# Fitting a nanobody to chloramphenicol acetyltransferase

A tryptophan sits on a surface helix of chloramphenicol acetyltransferase from an Acidobacteriota bacterium, and around it lies the site where our nanobody is modelled. Every structure and every judgement of binding here comes from computation, not measurement.

The target sequence: MLTLSLARSLPPAPMCGKMQVMAYQRINLDTWPRRPHFDLFDKMAHPWLDICCSVDATSAWAICRTPNGPSFSAASLFLAIGAVNSVEQLRMRIRDNEVIVHDKVHVGSTILRDDETFGFGFITASEDFQVFAAAYAVEFDRIRIQKAELVDRDNDDVIHFSVVPWLSFTGIGHPRDRNSLYSVPKIVIGKCHLQESRWKIPVALSAHHGLVDGLHAARFFDHLQQRLDQAATLLAS

The starting nanobody: QVQLQESGGGLVQAGGSLRLSCAASGSDFDLLFLTWYRQAPGKQREWVATMVDDTLKLYASSVEGRFTLSRDNAKNTVYLQMNSLKPEDTAVYYCNLPTEDDDYWGQGTQVTVSS

Here is the predicted structure of the unmutated complex.
């Protein structure tokens, strides 16, 4: 059982009355039904589950092609991070001897520069696309135009995204180190291509198999498809 | 190979109406994403409207409320109903079907709106 409170240490306060609430909860490993699966996979040298699916991005692609339409990269990241946040297991992280669940995770994404190097952007997740797109534009300018230095972030309340607009890949592998970010899922969004009159994109999910099973990955892809199908509403200008 | 043919252009007085047609022929395909562009003399080609599917149609702000997309699946044809025409709508209208590489384009049909 996980309980976080600062109430006992708070001074007598104005009528604000707020306690500090942590943005994550700890899993009680002793009662967690997946504890045996977690223990099994966490001991493996390569404990990652890698799944690539083709999703129908037809509506989102059409909206983004209009002259005043949003960036397809921004739209794709927004739709994907919302799907991530709807699946509890993709918000789980391993911290030392604990498993936590974040209330919300955000976008950590590569952004390509003109010199063919990458920077890392951070974009706060939002259910308001205009807010998200504005934040994306700021990070895009900072990384691509101002060429901010490559900085490793140590926060694990993110998904590590890459946008690979040159490849309609069928699978992808990742380098990984066992560091404090080792359980952060990775998502790759590939090249939009025309298949049977629909615009499809390959999406690859890589997640720690101690936290995420095929069922949880399937939920992510289902929720992503639902959000892609609702692009006209979700991306409303 | 896909061929696109526009028809229905002509001369009309301001406030009048025209219906453009874009008929597609060739290989198996469906009319999703059929897009109308227009180009006035000396101007860049501008987007007008896109038939995404039967439930989603997109319009440029300059034509919204005046132009309406529809399609006839049996004829492989998309229509652009143009109402309340203005002299500013004078242009060659092209239909377009996007692909991964190069889009298919029609030959264009002239619309002239006289004041």
């Amino acid at each position: 059982m996980l309980t976080l409170s600062l109430a006992r240490s708070l001074p007598p306060a104005p009528m604000c009355g707020k306690m500090q609430v942590m943005a994550y909860q700890r899993i009680n490993l002793d009662t967690w039904p997946r504890r045996p699966h977690f223990d099994l996979f966490d001991k493996m040298a390569h404990p990652w589950l890698d799944i690539c699916c083709s999703v129908d991005a037809t509506s989102a692609w059409a909206i983004c092609r209009t002259p005043n339409g949003p960036s397809f990269s921004a739209a794709s990241l927004f739709l994907a991070i919302g799907a991530v946040n709807s699946v509890e297991q993709l918000r789980m992280r391993i911290r030392d001897n604990e498993v936590i669940v974040h209330d919300k995770v955000h976008v950590g994404s590569t952004i390509l520069r003109d010199d063919e190097t990458f920077g890392f952007g951070f974009i706060t997740a939002s259910e308001d696309f205009q807010v998200f797109a504005a934040a994306y534009a700021v990070e895009f300018d900072r990384i691509r135009i101002q060429k901010a230095e490559l900085v490793d972030r140590d926060n694990d309340d993110v998904i590590h995204f890459s946008v690979v607009p040159w490849l309609s890949f069928t699978g992808i592998g990742h380098p990984r180190d066992r560091n404090s970010l080792y359980s952060v899922p990775k998502i790759v969004i590939g090249k939009c291509h025309l298949q049977e009159s629909r615009w499809k994109i390959p999406v690859a999910l890589s997640a720690h198999h101690g936290l995420v099973d095929g069922l949880h990955a399937a939920r992510f892809f289902d929720h992503l498809q639902q959000r892609l199908d609702q692009a006209a509403t979700l991306l409303a200008s | 190979q896909v061929q696109l043919q526009e028809s229905g252009g002509g001369l009309v007085q301001a406030g009048g109406s025209l219906r453009l047609s874009c008929a597609a022929s060739g290989s198996d395909f469906d009319l999703l994403f059929l897009t109308w562009y227009r180009q006035a003399p000396g101007k860049q080609r501008e987007w007008v409207a896109t038939m995404v599917d039967d439930t989603l149609k997109l319009y440029a702000s300059s034509v919204e409320g005046r132009f309406t997309l529809s399609r006839d699946n049996a004829k492989n044809t998309v229509y652009l109903q143009m109402n309340s025409l203005k002299p500013e709508d004078t242009a060659v209208y092209y239909c377009n079907l996007p692909t991964e590489d190069d889009d298919y384009w029609g030959q264009g049909t002239q619309v002239t709106v006289s004041s």

Numbering runs sequentially along each chain and follows no antibody scheme. That tryptophan is the target's W61, in a helical stretch with T58, S59, A62, I63 and R65, followed by the loop residues T66 and P67. The site also takes in target H193, L194, S197, R198, W199 and A232.

On the binder, CDR1 lies against S197, R198 and the helix, while CDR2 covers more of the helix and reaches A232. CDR3 meets W61, R65, H193, L194 and W199, and framework residue W47 rests on T66 and P67. Each mutation is made in the working design, the best one so far, and compared with it.

## T99G

Q: What is the verdict on T99G, in CDR3?

A: Detrimental, by prediction. Binder T99 only grazes target W199, yet with glycine the complex can no longer be modelled with confidence. So light a contact hardly explains the loss. Threonine restricts the backbone and glycine frees it, so the mutation may loosen the loop holding P98 and E100 against the target.

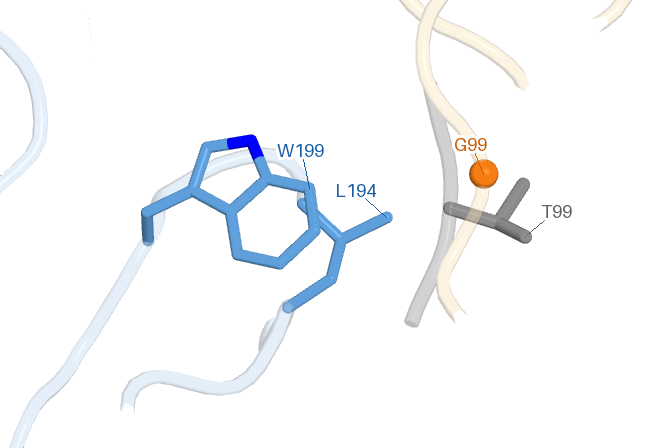
T99G near target L194 and W199, with the old side chain in gray, the new one in orange and target residues in blue. Each close-up shows one of several predicted models, with close polar atoms joined by dashes; some don't hold up in repeat predictions, and the text doesn't count them.

## L58V

Q: Is L58V, in CDR2, likely to make the binder stickier toward the target?

A: No, it is predicted to be far less sticky. Binder L58 nestles against target A62, I63 and T66, whereas the valine variant finds no reliable placement. Valine is also hydrophobic, but it is shorter and branches next to the backbone, so it probably cannot span the same patch.

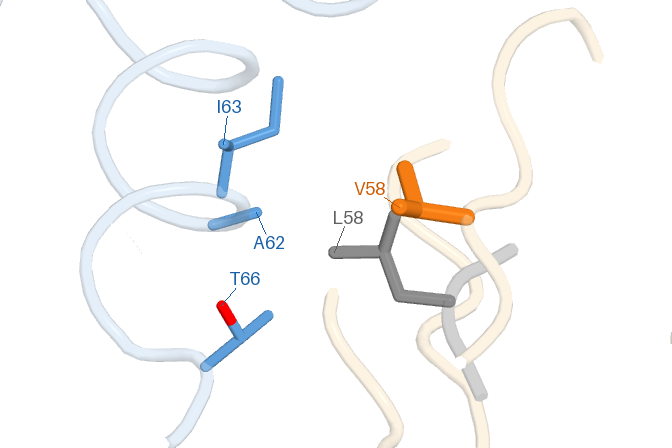
L58V beside target A62, I63 and T66.

## L58K

Q: Does the L58K variant outperform the working design at binding?

A: No, it is predicted to underperform badly. Leucine's fit against target A62, I63 and T66 gives way to an uncertain complex. Lysine has ample reach, but it ends in a positive charge that these uncharged residues are poorly suited to accommodate.

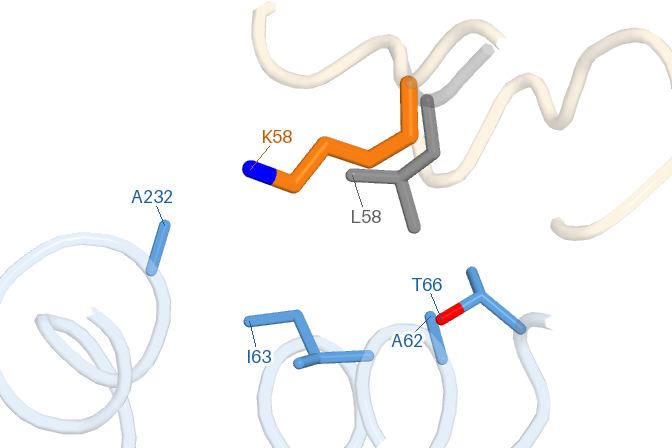
L58K with target A62, I63, T66 and A232.

## V52Q

Q: How should we judge V52Q, also in CDR2?

A: Detrimental, according to the prediction. Binder V52 sits against target A62, and with glutamine no dependable arrangement emerges. Alanine offers only a methyl group, which suits a compact nonpolar partner. Glutamine is probably too long here, and its amide cannot hydrogen-bond with that methyl.

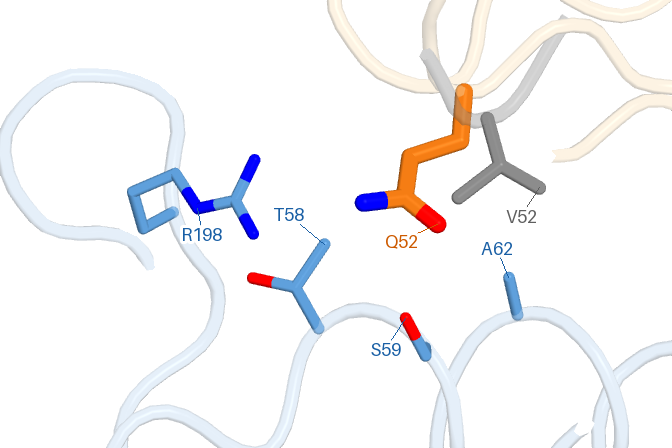
V52Q, with the variant laid onto the earlier design's pose, near target T58, S59, A62 and R198.

## D30S

Q: Should we expect D30S, in CDR1, to make the binder stickier?

A: No, predicted binding is about unchanged. Binder D30 leans on target S197, while serine just brushes it, and binder L32 also loses its contact with target R198. Apparently neither the aspartate's charge nor these contacts contribute much. With no gain, the working design keeps D30.

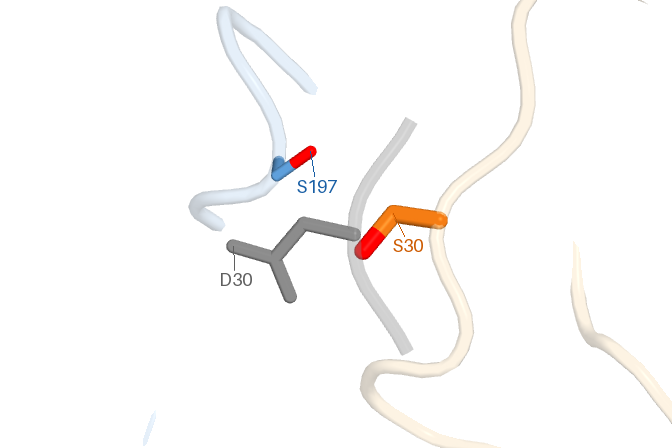
D30S beside target S197.

## V52L

Q: Does V52L bind better than the working design?

A: No, it falls far behind in the prediction. Valine's contact with target A62 is replaced by a complex too uncertain to interpret. Leucine keeps the hydrophobic character and adds just one carbon, which suggests that size and shape limit this position.

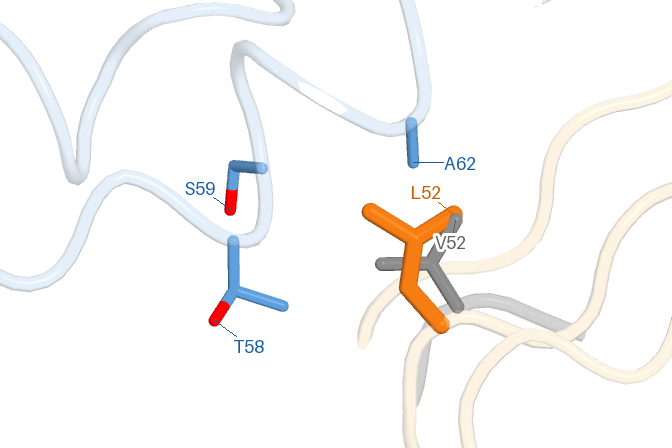
V52L with target T58, S59 and A62.

## L58F

Q: What is the verdict on L58F?

A: Strongly detrimental, as modelled. Leucine rests on target A62, I63 and T66, but the phenylalanine variant has no trustworthy docking position. Being greasy is apparently not enough: a broad, rigid ring may not follow the contour that leucine's forked tip fits.

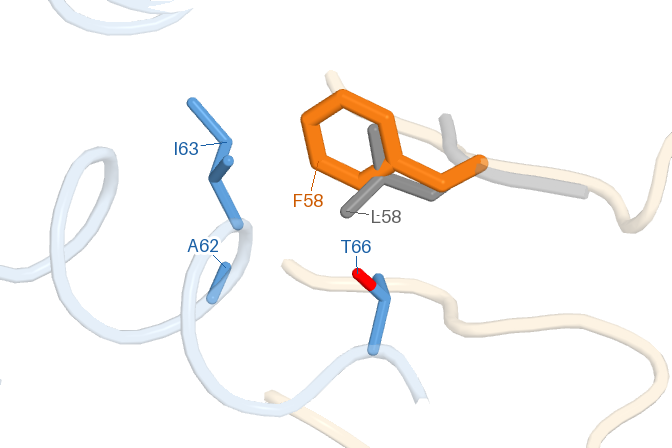
L58F with target A62, I63 and T66.

## L56H

Q: Is L56H, in CDR2, likely to give a stickier binder?

A: No, the expected binding is much weaker. Binder L56 lies between target S59 and A232, and with histidine the placement of the nanobody becomes doubtful. These small residues plausibly leave a shallow surface that leucine covers better than a flat, polar ring can.

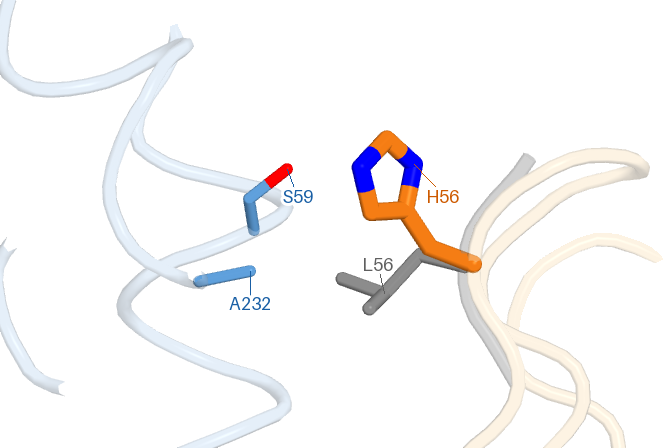
L56H, with the variant laid onto the earlier design's pose, beside target S59 and A232.

## E100Y

Q: Does the E100Y variant, in CDR3, outperform the working design?

A: No, it is predicted to underperform by a wide margin. Binder E100 lies along target H193, L194 and W199 and forms a hydrogen bond with the L194 backbone. The tyrosine variant yields no convincing complex. A slender glutamate can present its carboxylate to a backbone amide, a geometry that a bulky phenol is unlikely to reproduce.

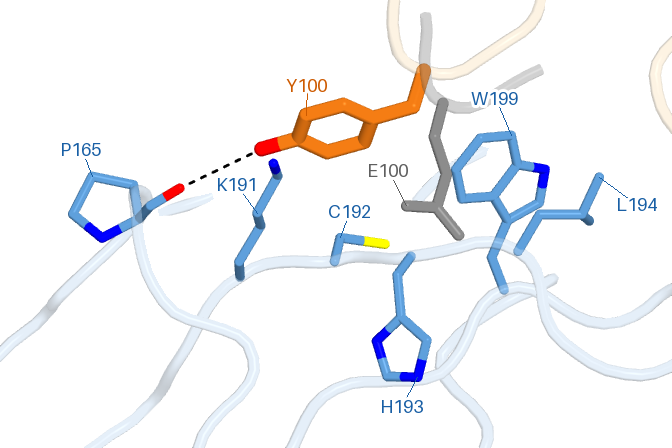
E100Y among target P165, K191, C192, H193, L194 and W199.

## L58R

Q: How do we rate L58R?

A: Strongly detrimental in the prediction. Again leucine's seat on target A62, I63 and T66 gives way to an unresolved arrangement. Arginine, like lysine, brings length and charge to a largely nonpolar patch. Taken with valine and phenylalanine, it suggests that both leucine's shape and its hydrophobicity matter.

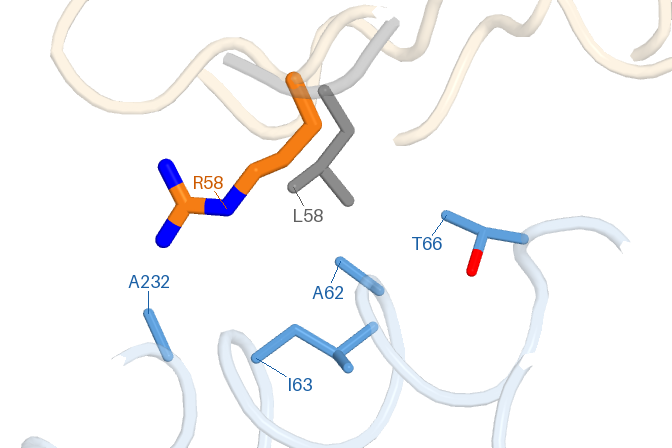
L58R with target A62, I63, T66 and A232.

## V52F

Q: Is V52F likely to make the binder stickier?

A: No, it is expected to be far less sticky. Where valine fits against target A62, phenylalanine leaves the nanobody without a credible position. Glutamine, leucine and phenylalanine differ in chemistry but are all larger than valine, so crowding is the simplest inference.

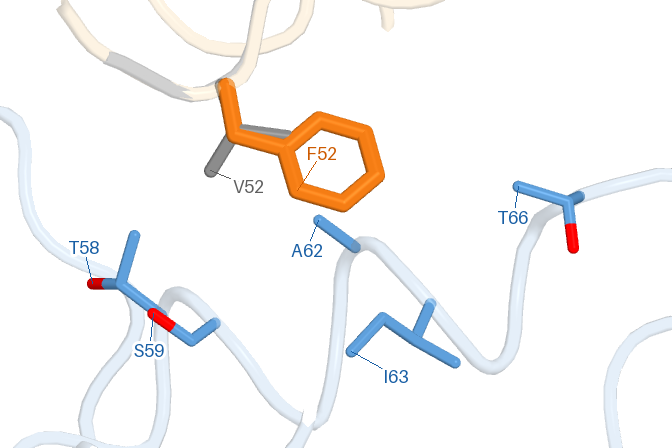
V52F with target T58, S59, A62, I63 and T66.

## L32T

Q: Does L32T, in CDR1, outperform the working design at binding?

A: Yes, it is predicted to outperform it. Binder L32 presses on target R198, whereas threonine only skims T58, S197 and R198. Such faint contacts do not explain the gain by themselves, though a small side chain with a hydroxyl may suit these polar neighbours better than leucine does. L32T joins the working design.

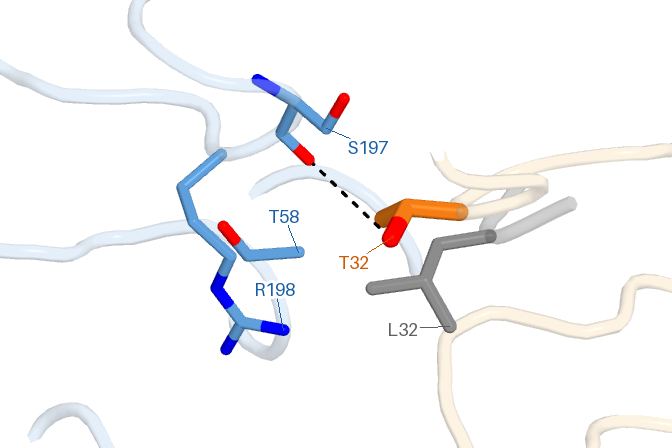
L32T with target T58, S197 and R198.

## D30R

Q: With T32 in place, what is the verdict on D30R?

A: Beneficial, by prediction. Binder D30 touches target S197, but arginine has no consistent partner on the target. Meanwhile binder F33 trades its contact with target T58 for one with R65, so CDR1 may be settling differently. Removing the negative charge is unlikely to be the whole reason, since D30S was neutral, albeit with L32 present. The cause remains unclear, and D30R is carried forward.

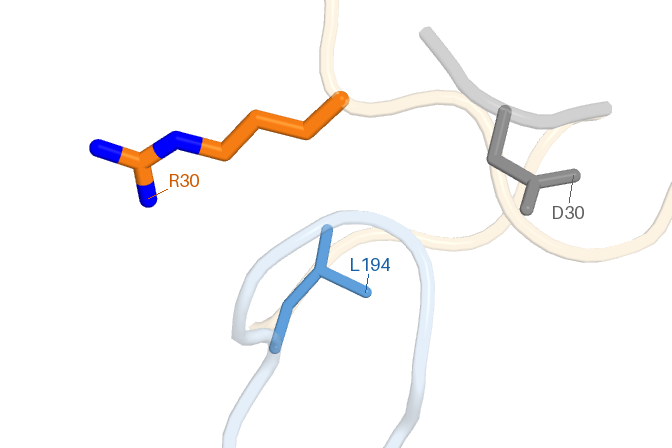
D30R, with the old binder laid onto the new pose and target L194 drawn.

## F33A

Q: Is F33A, in CDR1, likely to make this L32T/D30R binder stickier?

A: Yes, it is predicted to be stickier. Binder F33 contacts target W61, A62, R65 and W199, and alanine keeps only W61. Elsewhere, however, binder V52 gains target T58 and binder L56 gains target I63. The ring may have been propping the surfaces apart, so that trimming it lets CDR2 settle onto the helix. A side chain can touch a great deal and still be in the way. F33A joins the working design.

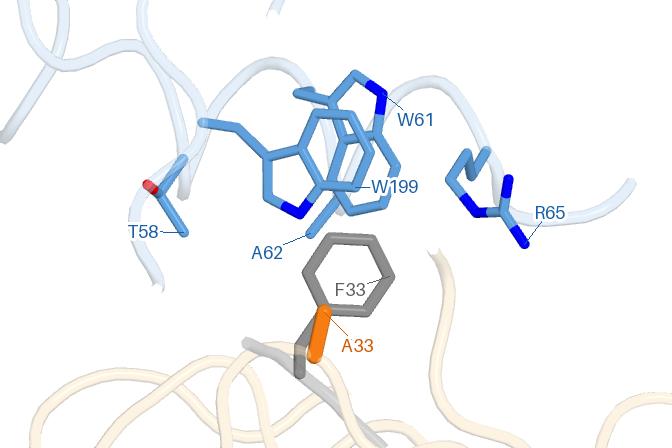
F33A with target T58, W61, A62, R65 and W199.

## V52Q in the L32T/D30R/F33A design

Q: With CDR1 remodelled, does V52Q outperform the working design?

A: No, its predicted binding is far poorer. Binder V52 now rests on target T58 and A62, and glutamine once more leaves the complex uncertain. Removing the F33 ring does not appear to have made usable room for a longer, polar side chain here.

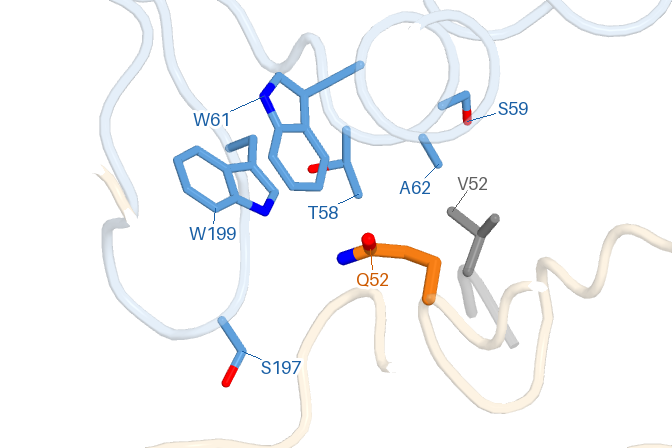
V52Q among target T58, S59, W61, A62, S197 and W199.

## V52L in the L32T/D30R/F33A design

Q: What is the verdict on V52L in this setting?

A: Strongly detrimental, as predicted binding goes. This time the complex is clear enough to read: leucine still meets target A62 but loses valine's contact with T58. A larger residue making less contact fits the idea that extra length holds CDR2 off the helix. V52 stays.

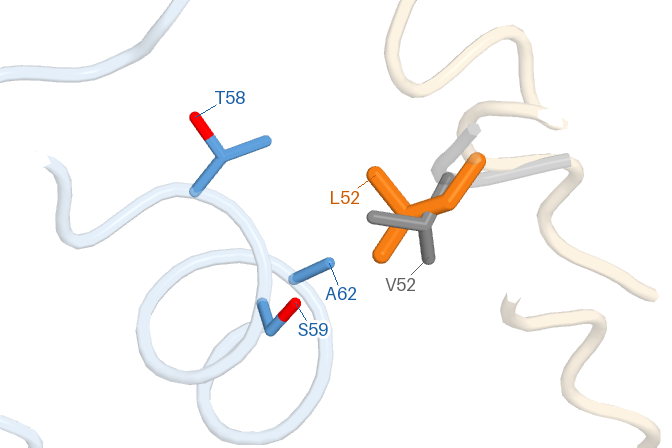
V52L beside target T58, S59 and A62.

## The final design

The best design overall is L32T/D30R/F33A, predicted to bind far better than the start, with a confidently modelled interface.

Its sequence: QVQLQESGGGLVQAGGSLRLSCAASGSDFRLTALTWYRQAPGKQREWVATMVDDTLKLYASSVEGRFTLSRDNAKNTVYLQMNSLKPEDTAVYYCNLPTEDDDYWGQGTQVTVSS

All of its mutations lie in CDR1. In the final model, binder T32 touches target S197 and hydrogen-bonds to its backbone, while binder R30 bonds to S197 through its own backbone. Binder D53 also forms a salt bridge with target R198. These bonds cannot be credited to any single mutation.

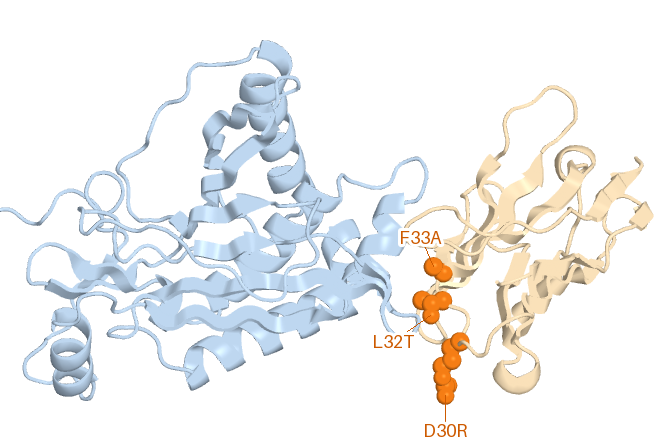
The whole final complex, with the target in pale blue, the binder in pale orange and the side chains that differ from the start as orange spheres.

## What this target wants from a binder

The predictions favor closely fitted aliphatic side chains in CDR2: valine at binder position 52 against target T58 and A62, leucine at 56 against S59, I63 and A232, and leucine at 58 against A62 and I63. In CDR3 they favor glutamate at 100, bonded to the target's L194 backbone, and threonine over glycine at 99.

In CDR1 they favor less bulk, with alanine at 33 against target W61 and a small polar threonine at 32 beside S197. Arginine is preferred at 30, though no side-chain contact explains why.

Binder W47 on target T66 and P67, P98 on W61 and R65, and the D53 and D103 salt bridges to R198 and R65 complete the modelled interface. None of these was mutated, so their importance is untested.

The predictions argue against enlarging position 52, putting a shorter, aromatic or positively charged residue at 58, and using histidine at 56, glycine at 99 or tyrosine at 100. Every added ring fares badly, and this site appears to reward close fit over bulk.